# Substitutions in an antibody Fv against a DUF6894 protein

The target is a DUF6894 domain-containing protein from Methylobacterium.

Target sequence: MSCYYFHFQVGSRLIRDTRGVELAEPGEIINCSEHIAVLLRRRACREPEWKEAIIHVEDKERRFSLFLPIARFAGAIPRLQA

Starting Fv, with its heavy chain (HC) and light chain (LC) each numbered sequentially: VH: QVQLLQSGAELVRPGASVTLSCKASGYDFTSVFTHWVKQTPVRGLDWIGAFLAGKDAMASNQKVKGRAILTADKSSSTAYMELRSLTSEDSAVYYCTRPGKGGAFYVWGTGTTVTVSS VL: DVLMTQTPLSLPVSLGGQASISCRSSQSLLTSNGNTYLEWYLQKPGQSPKLLIYKVSNRASGVPDRFSGSGSGTDFTLKISRVETEDLGVYYCFQGSSFPFTFGGGTKLEIK

Predicted structure:
């Protein structure tokens, strides 16, 4: 189990995740990001500045980063591995 | 069949930038992460990061933060890695690779040798 | 980072002989979902790496059955029976269980 933080970049604003999510393996980062992107796309319907939001995932020790723009998100993301 | 064809060797000066290419064929390039791996005689193999062209998703090892930029061109099925502010420590062979069954790296590119010298 | 330690660094062997390569990780590679993403790669001189074993013990397509992987947790072994000249090169273990992904330092298999 490792803790990952899901931050949101919305224009010039950075909304930091201070809580984090405990995940079992790398593939779950992608699944979690997909669920969050669906929620953010729903918010973008009401708040247009969110249309270009980027999910920034990092681990607690900042050894890994993932950037996922929600504007291009149109369904399941394949795993980084199996 | 499934292939990853990499660009030719690069001789560059310290402080410059270089862009390496990796042309994919034989599969849906937009639905699979393309990974990049560095190889030197001293350190062996080092994972740099990965890019998913279909979503513009970029995963990276923070050891290369800000110096390795991963992109892709969907229309040509080509992945790119730009290395900025080169030093002699960047002299290496760079591979692209893609996962397959079990998540393992089944297909590897041909490799691109980068030599950084004055 | 998960440190992957291979031993030996160099392994001389007679043709037709047997080889055993160890890989130890600085933390367990067993995930909470029950997966262990431990892989073995061979790089022959002048070639790109080639997958041999994935998920500890599964041979990749086209890999002869004289290659076998075993282990769990932090300790893993690649065994090669009846070594042939085509087996010569550098063997790397790799973990995909935790970011960032990491490789072992390599084991060079060479003829006595």
């Amino acid at each position: 189990m490792s803790c990952y933080y899901f931050h949101f970049q919305v224009g010039s604003r950075l909304i930091r995740d201070t809580r984090g999510v405990e995940l079992a393996e790398p593939g779950e980062i992608i699944n979690c990001s997909e669920h969050i992107a669906v929620l953010l796309r729903r918010r973008a319907c009401r708040e247009p500045e969110w249309k270009e939001a980027i999910i920034h995932v990092e681990d607690k020790e900042r050894r890994f980063s993932l950037f996922l723009p929600i504007a291009r998100f149109a369904g399941a993301i394949p795993r980084l591995q199996a | 069949q499934v292939q990853l064809l990499q660009s030719g060797a690069e001789l560059v000066r310290p402080g410059a930038s270089v862009t390496l290419s990796c042309k994919a064929s034989g599969y849906d390039f937009t639905s699979v992460f393309t990974h990049w791996v560095k190889q030197t005689p001293v350190r062996g193999l080092d994972w740099i990061g990965a890019f998913l062209a279909g979503k513009d998703a970029m995963a990276s090892n923070q050891k290369v933060k800000g110096r390795a930029i991963l992109t892709a061109d969907k229309s040509s099925s080509t992945a790119y890695m730009e290395l900025r502010s080169l030093t002699s420590e960047d002299s290496a062979v760079y591979y692209c690779t893609r996962p397959g069954k079990g998540g393992a790296f089944y297909v590897w590119g041909t490799g691109t040798t980068v030599t950084v010298s004055s | 980072d998960v440190l992957m330690t291979q031993t030996p660094l160099s392994l001389p062997v007679s043709l037709g002989g047997q080889a055993s390569i160890s890989c130890r990780s600085s933390q367990s590679l067993l995930t909470s979902n029950g997966n262990t993403y431990l892989e073995w790669y061979l790089q022959k001189p002048g070639q790109s790496p080639k997958l041999l074993i994935y998920k500890v013990s599964n041979r990749a397509s086209g890999v002869p059955d004289r290659f076998s992987g075993s282990g769990s947790g932090t300790d893993f072994t690649l065994k090669i029976s009846r070594v042939e000249t085509e087996d010569l090169g550098v063997y790397y273990c790799f973990q995909g269980s935790s970011f960032p992904f990491t490789f072992g330092g390599g084991t060079k298999l060479e003829i006595k």

All structures and outcomes here are computed rather than measured, with each effect drawn from a comparison of predicted interfaces.

## Mutant 1: LC G96→F

LC G96, in CDR-L3, hydrogen bonds through its backbone to target Q81. Replacing it with phenylalanine gives a mutant that ranks lower than the starting design, which remains the running best.

The mutant cannot be placed reliably on the target, so its contacts are unknown. A ring may not fit here, or the loop may need glycine's flexibility.

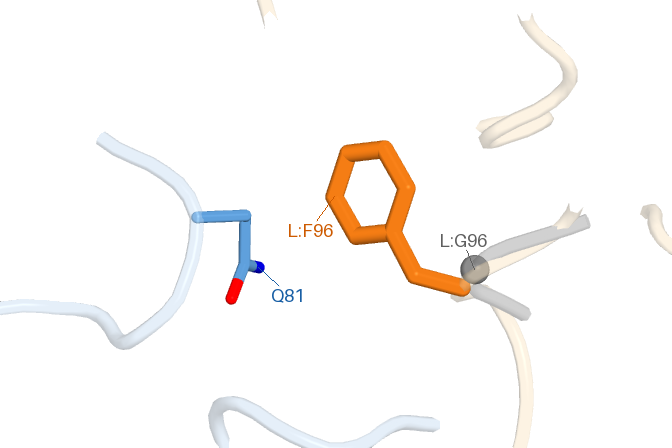
LC G96→F beside target Q81, with the old side chain in gray, the new one in orange and the target in blue. These views use one predicted model apiece and draw its polar contacts as dashes; the text goes by what most predictions agree on, which may be fewer bonds.

## Mutant 2: HC G54→Y and LC N33→Y

Tyrosines replace HC G54 in CDR-H2, which grazes target R72, and LC N33 in CDR-L1, which hydrogen bonds to target E25 and E28. The pair ranks far lower and is dropped.

No dependable binding geometry emerges. Either ring could crowd the interface, and the two effects cannot be separated.

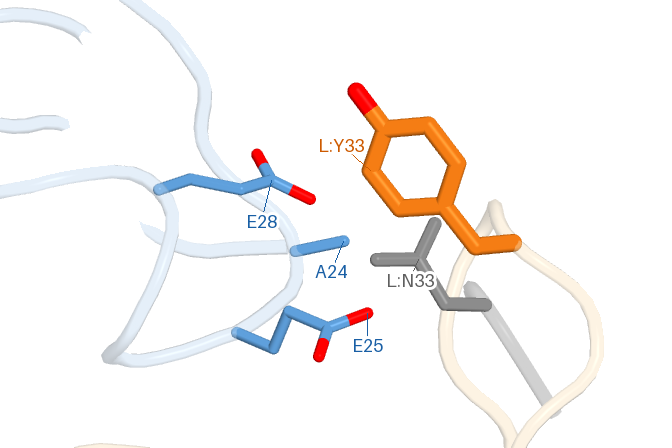
LC N33→Y with target A24, E25 and E28.

## Mutant 3: LC F101→E

LC F101 in CDR-L3 rests against target P26. With glutamate in its place, the design ranks far lower, so phenylalanine stays.

The predicted complex is too uncertain to read. A likely explanation is that a charged group is costly to bury where a nonpolar ring meets proline.

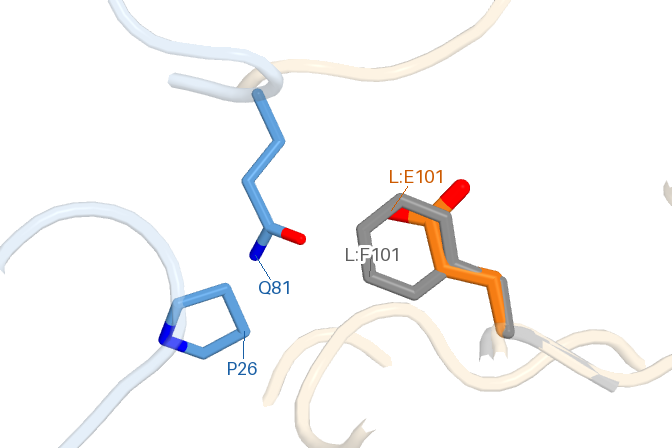
LC F101→E overlaid on the earlier design's pose, with target P26 and Q81.

## Mutant 4: HC P99→I and LC G96→V

HC P99 in CDR-H3, in faint contact with target L80, becomes isoleucine, while LC G96, the backbone partner of target Q81, becomes valine. This combination ranks far lower and is set aside.

Its position on the target is unresolved. Branched side chains may distort either loop. Mutant 1 casts suspicion on losing the glycine, but does not clear the isoleucine.

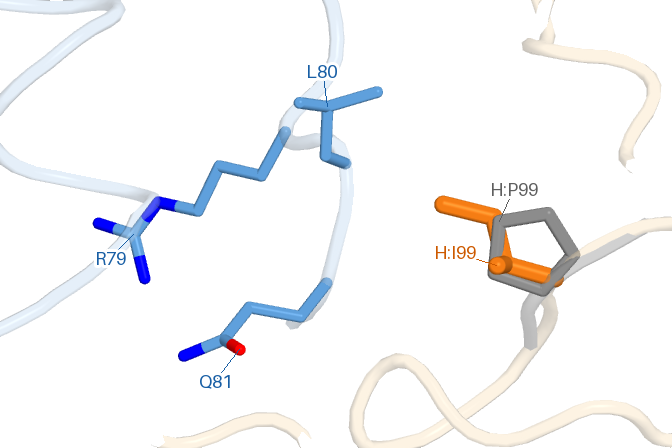
HC P99→I near target R79, L80 and Q81.

## Mutant 5: LC S32→R and LC N33→K

Arginine and lysine enter CDR-L1, where LC S32 brushes target A24 and LC N33 hydrogen bonds to target E25 and E28. The mutant ranks higher and becomes the running best.

LC R32 lies against target M1 and A24. LC K33 contacts target A24, E25 and E28, forming a salt bridge with E28. Positive charge plausibly suits this acidic stretch, though neither substitution is isolated. Elsewhere, HC A57 gains contact with target L68, while the heavy chain loses some contacts with target P78, R79 and L80.

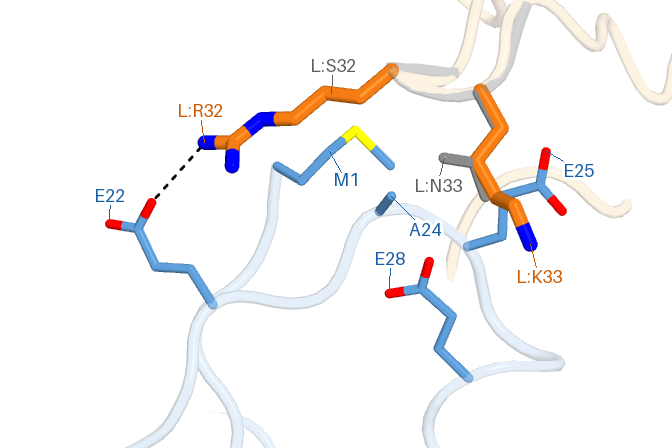
LC S32→R and LC N33→K with target M1, E22, A24, E25 and E28.

## Mutant 6: HC L52→N, HC D56→T and LC P100→D

HC L52, now without a stable target contact, becomes asparagine. HC D56, which touches target P69 and forms a salt bridge with R72, becomes threonine. LC P100, lying against target R63, becomes aspartate. The ranking hardly moves, and none of these is kept.

HC T56 gives up the salt bridge, but LC D100 makes one with target R63. HC N52 reaches target P78, and HC S31 and F33 form backbone hydrogen bonds with target R79. Gains and losses may cancel.

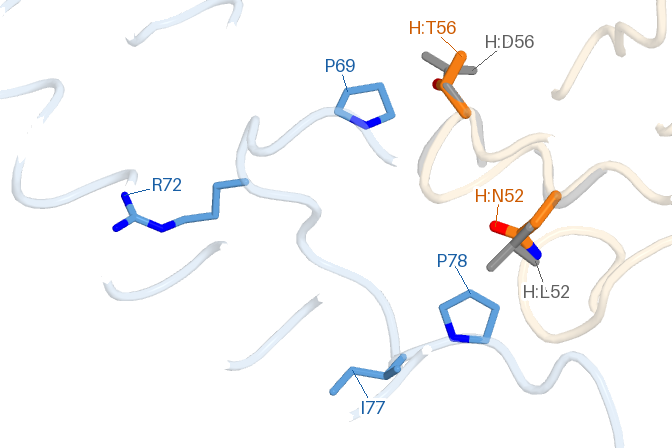
HC D56→T and HC L52→N with target P69, R72, I77 and P78.

## Mutant 7: HC K55→A

HC K55 in CDR-H2 leans on target F73. Shortened to alanine, it yields a design that ranks higher and takes over as the running best.

HC A55 keeps that contact and adds target I77. A small nonpolar side chain probably suits this hydrophobic patch better than lysine, and removing a positive charge near target R72 may also help.

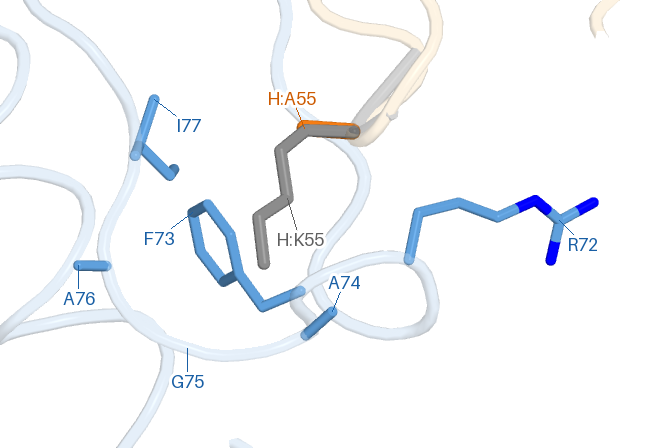
HC K55→A beside the target segment from R72 to I77.

## Mutant 8: HC M58→N and HC G102→A

HC M58 in CDR-H2, whose backbone hydrogen bonds to that of target F67, becomes asparagine. HC G102 in CDR-H3, with no consistent target partner, becomes alanine. Together they rank higher, and both are carried forward.

HC N58 preserves the backbone bond, and HC A102 just reaches target A82. HC F33 gains contact with target P78, and HC Q62 packs against target S65. The Fv may settle more closely, but the local contacts do not show which substitution matters.

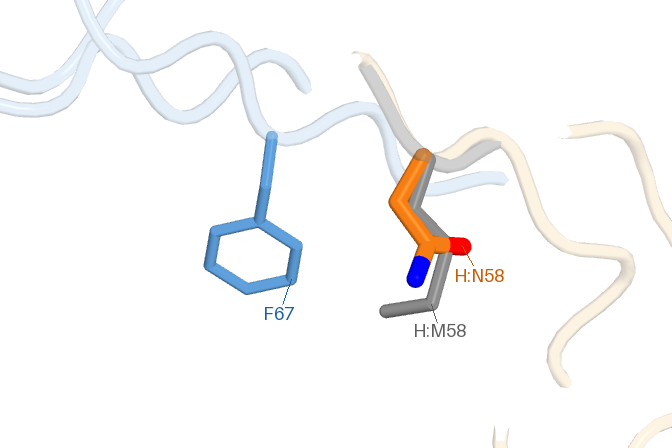
HC M58→N next to target F67.

## Mutant 9: HC A57→G, HC N58→M and LC G96→T

HC A57 in CDR-H2, which skims target L66, F67 and L68, becomes glycine. HC N58 returns to methionine and LC G96 becomes threonine, at positions whose backbones bond to target F67 and Q81, respectively. The result ranks far lower, and the running best stands.

Both backbone bonds survive, but HC F33, H35 and P99 lose their packing with target P78, L80 and Q81, respectively. A side chain at LC 96 may displace this target loop, although the heavy-chain substitutions could contribute.

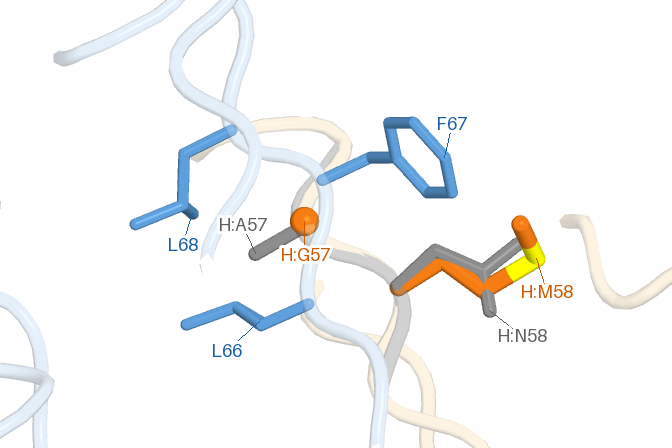
HC N58→M and HC A57→G along target L66, F67 and L68.

## Mutant 10: HC A104→S and LC T31→N

Serine replaces HC A104 in CDR-H3, which lightly touches target Q81. Asparagine replaces LC T31 in CDR-L1, which packs against and hydrogen bonds to target E25. The mutant ranks level with the running best and is not adopted.

HC S104 hydrogen bonds to target Q81. LC N31 keeps the bond to target E25 without the packing, and LC K33 gains a salt bridge to that glutamate. New polar contacts may bring little because they replace interactions with water.

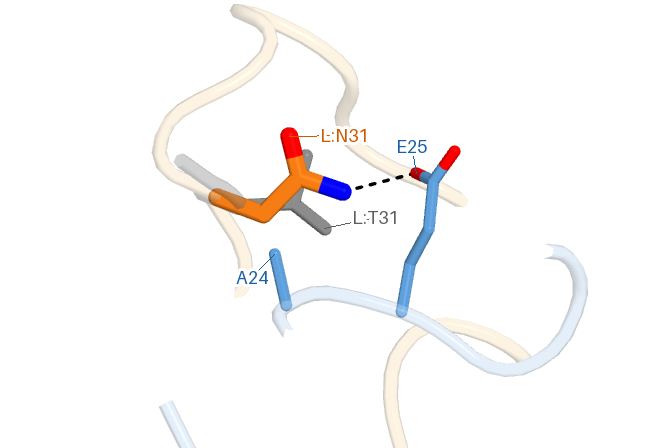
LC T31→N with target A24 and E25.

## Mutant 11: HC L52→F, HC N58→L and LC F99→Y

HC L52 in CDR-H2, by now resting on target I77 and P78, becomes phenylalanine. HC N58, paired with the backbone of target F67, becomes leucine. LC F99 in CDR-L3, nestled among target P26, I29, F64 and L80, becomes tyrosine. This mutant ranks higher and is the new running best.

HC F52 and L58 keep their predecessors' contacts. So does LC Y99, which also packs against target Y4, bonds to it through its own backbone, and hydrogen bonds to the backbone of target P26. LC R32 gains a salt bridge with target E22 and a backbone bond with A24, while some packing is lost elsewhere, including LC F101 against target P26. Tyrosine plausibly adds polar anchoring without sacrificing the ring, but credit belongs to the set.

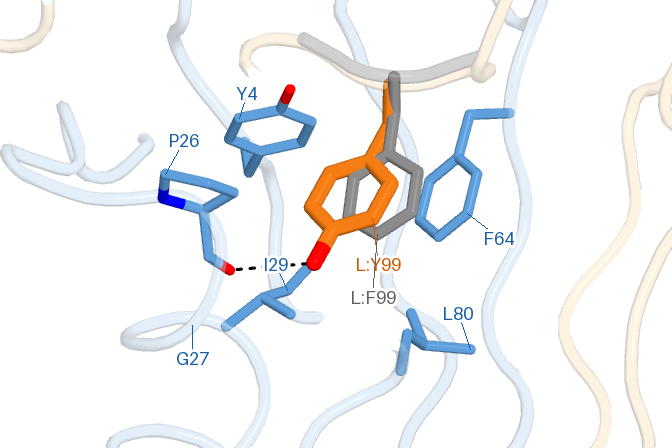
LC F99→Y among target Y4, P26, G27, I29, F64 and L80.

## Mutant 12: LC Y99→S and LC P100→Q

Serine replaces LC Y99, which contacts target Y4, P26, I29, F64 and L80, and glutamine replaces LC P100, which sits against target R63. Ranking far lower, the pair is discarded.

The prediction settles on no clear arrangement. Serine probably leaves the hydrophobic site unfilled, and losing proline may loosen CDR-L3.

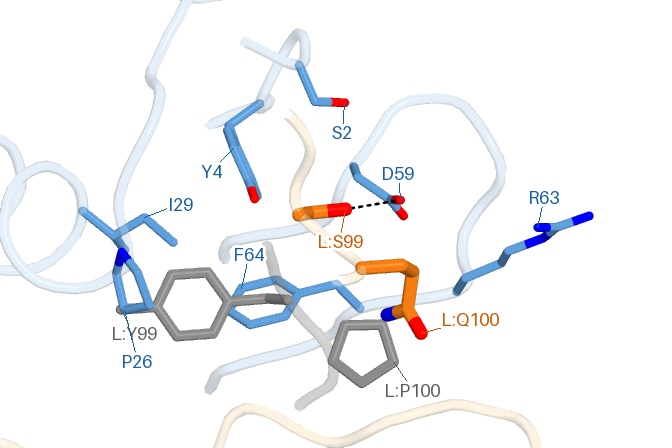
LC Y99→S and LC P100→Q with target residues including Y4, P26, I29, R63 and F64.

## Mutant 13: HC F33→L and LC G96→S

HC F33 in CDR-H1 spans target I30, P78, R79 and L80, and LC G96 bonds to target Q81. With leucine and serine in their respective places, the design ranks far lower and is not kept.

HC L33 holds only target L80, and LC S96 loses the Q81 bond, merely grazing target P26. HC H35 and A59 also let go of target L80. The grip on this loop appears to unravel, through either substitution or both.

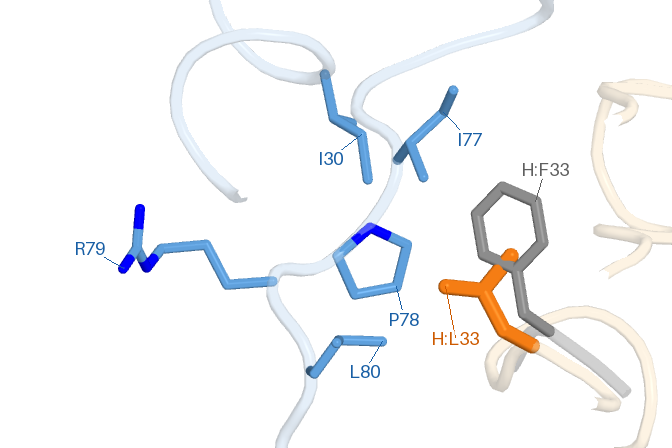
HC F33→L with target I30, I77, P78, R79 and L80.

## Mutant 14: HC A59→G, HC A102→Y and LC Y99→A

HC A59 in CDR-H2, tucked against target F64 and L80, becomes glycine. HC A102, at the edge of target A82, becomes tyrosine. LC Y99, in the cluster around target P26 and F64, becomes alanine. The trio ranks far lower, leaving the running best unchanged.

No trustworthy contacts can be read. Trimming HC 59 and LC 99 likely strips packing from the same hydrophobic surface, and the added tyrosine could also interfere.

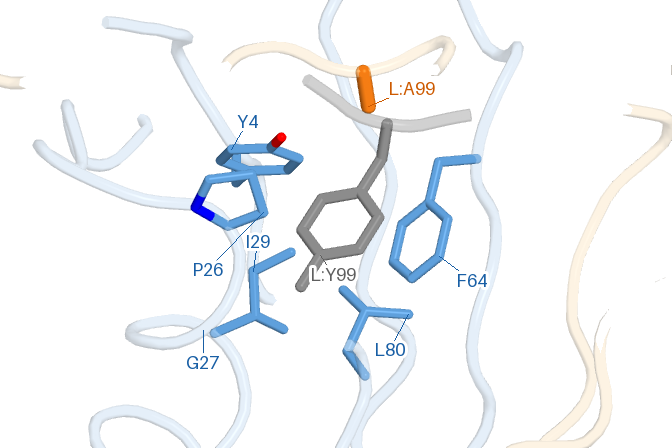
LC Y99→A among target Y4, P26, G27, I29, F64 and L80.

## Mutant 15: LC N35→D

LC N35 in CDR-L1 touches and hydrogen bonds to target E25. The aspartate mutant ranks about the same, and asparagine is retained.

LC D35 makes no lasting target contact, as might be expected for an acid facing an acid. Other losses include the salt bridge from LC R32 to target E22, while HC A104 and LC Y37 gain packing with target Q81. The asparagine's bond seems dispensable, perhaps because target E25 has other partners.

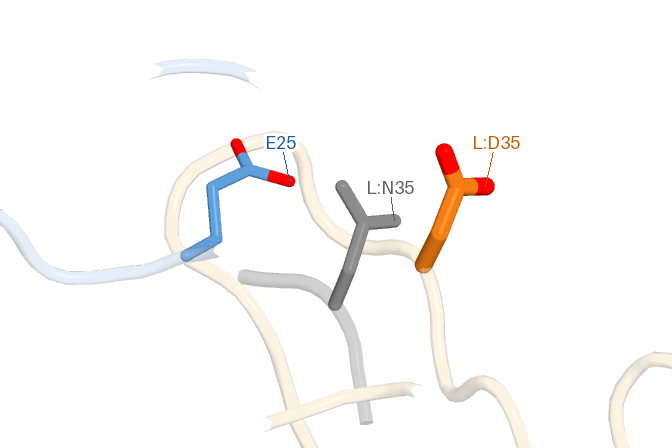
LC N35→D beside target E25.

## Mutant 16: HC L58→M and HC P99→E

Methionine replaces HC L58, the backbone partner of target F67, and glutamate replaces HC P99, which now packs against target Q81. The design ranks far lower, and neither substitution goes forward.

HC M58 keeps the backbone bond and adds packing with target F67. HC E99 finds no steady partner, HC F33 loses target R79 and L80, and HC H35 loses its bond to L80. Since earlier running bests accommodate the methionine, glutamate is the likelier cause, though it is not tested alone.

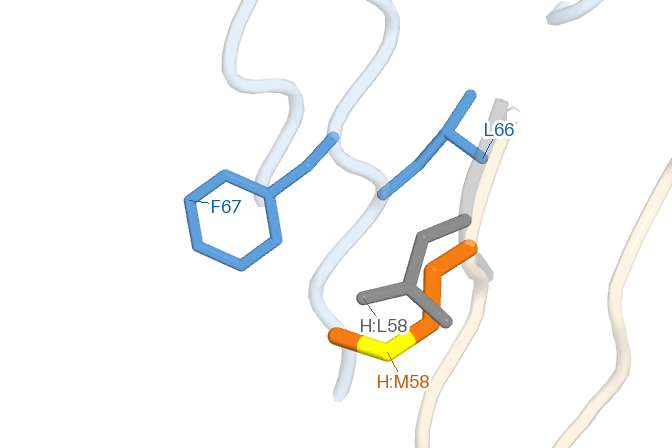
HC L58→M with target L66 and F67.

## Mutant 17: HC A57→W and LC Y99→Q

HC A57, in slight contact with target F67 and L68, becomes tryptophan. LC Y99, surrounded by target Y4, P26, I29, F64 and L80, becomes glutamine. The running best holds, as this mutant ranks far lower.

Its placement on the target is uncertain. Glutamine can hydrogen bond but probably cannot replace an aromatic ring's packing, and tryptophan may be too large beside the target strand.

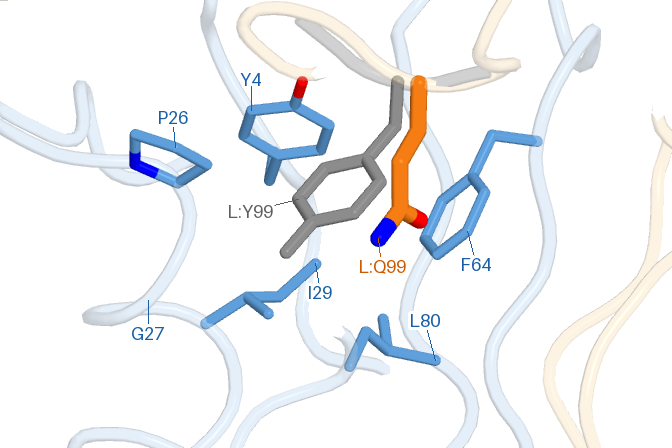
LC Y99→Q overlaid on the earlier design's pose, with target Y4, P26, G27, I29, F64 and L80.

## Mutant 18: LC K33→N

LC K33 lies against target A24 and E25 and forms a salt bridge with E28. Restoring the original asparagine leaves the ranking essentially unchanged, and the running best keeps lysine.

LC N33 packs only against target E25. The salt bridge therefore seems unnecessary in this background, which hints, without proving, that LC R32 matters more in mutant 5.

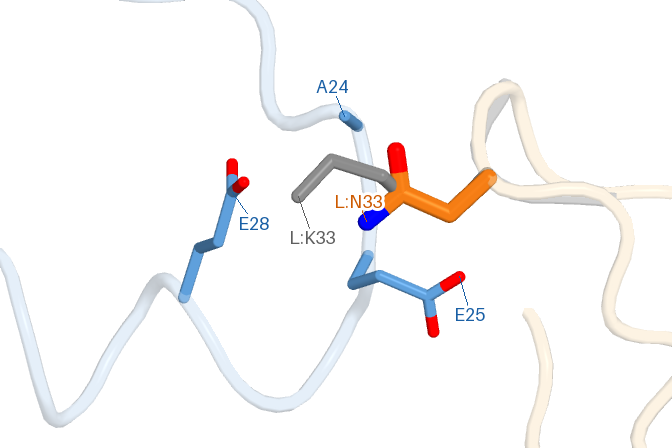
LC K33→N with target A24, E25 and E28.

## The final design

The overall best is mutant 11, which ranks far higher than the start and has a confidently predicted interface. It carries HC L52→F, K55→A, M58→L and G102→A, with LC S32→R, N33→K and F99→Y.

Final sequence: VH: QVQLLQSGAELVRPGASVTLSCKASGYDFTSVFTHWVKQTPVRGLDWIGAFFAGADALASNQKVKGRAILTADKSSSTAYMELRSLTSEDSAVYYCTRPGKAGAFYVWGTGTTVTVSS VL: DVLMTQTPLSLPVSLGGQASISCRSSQSLLTRKGNTYLEWYLQKPGQSPKLLIYKVSNRASGVPDRFSGSGSGTDFTLKISRVETEDLGVYYCFQGSSYPFTFGGGTKLEIK

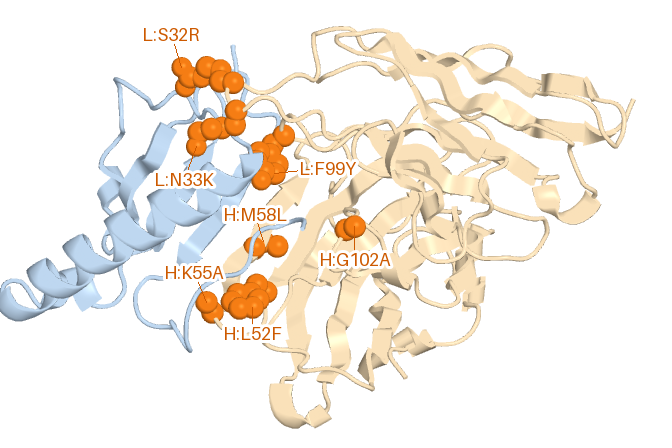
The whole final complex, with the target in pale blue, the binder in pale orange and side chains that differ from the start as orange spheres.

## What this target wants from a binder

The predictions favor aromatic side chains on the target's hydrophobic surface: tyrosine at LC 99 among target Y4, P26, I29, F64 and L80, and phenylalanine at HC 33 and LC 101 around target L80. Only LC 101 is tested alone, so the case for the others rests on combined substitutions. Nearby, they favor nonpolar residues, with alanine over lysine at HC 55 beside target I77, HC F52 on target I77 and P78, and HC A59 against target F64 and L80.

The target loop at L80 and Q81 is also held by HC H35, HC P99 and LC G96, and every mutant that alters that proline or glycine ranks lower. Along the target segment from R63 to F67, HC 58, S60 and Q62 pair through their backbones, and the bond at HC 58 persists with methionine, asparagine or leucine.

Opposite target E22, E25 and E28, the predictions favor a CDR-L1 with positive charge and hydrogen-bond donors, although the individual bonds from LC K33 and N35 appear expendable. They argue against an acid at LC 101 and, less certainly, at HC 99, against any side chain at LC 96, and against giving up the rings at LC 99 and HC 33.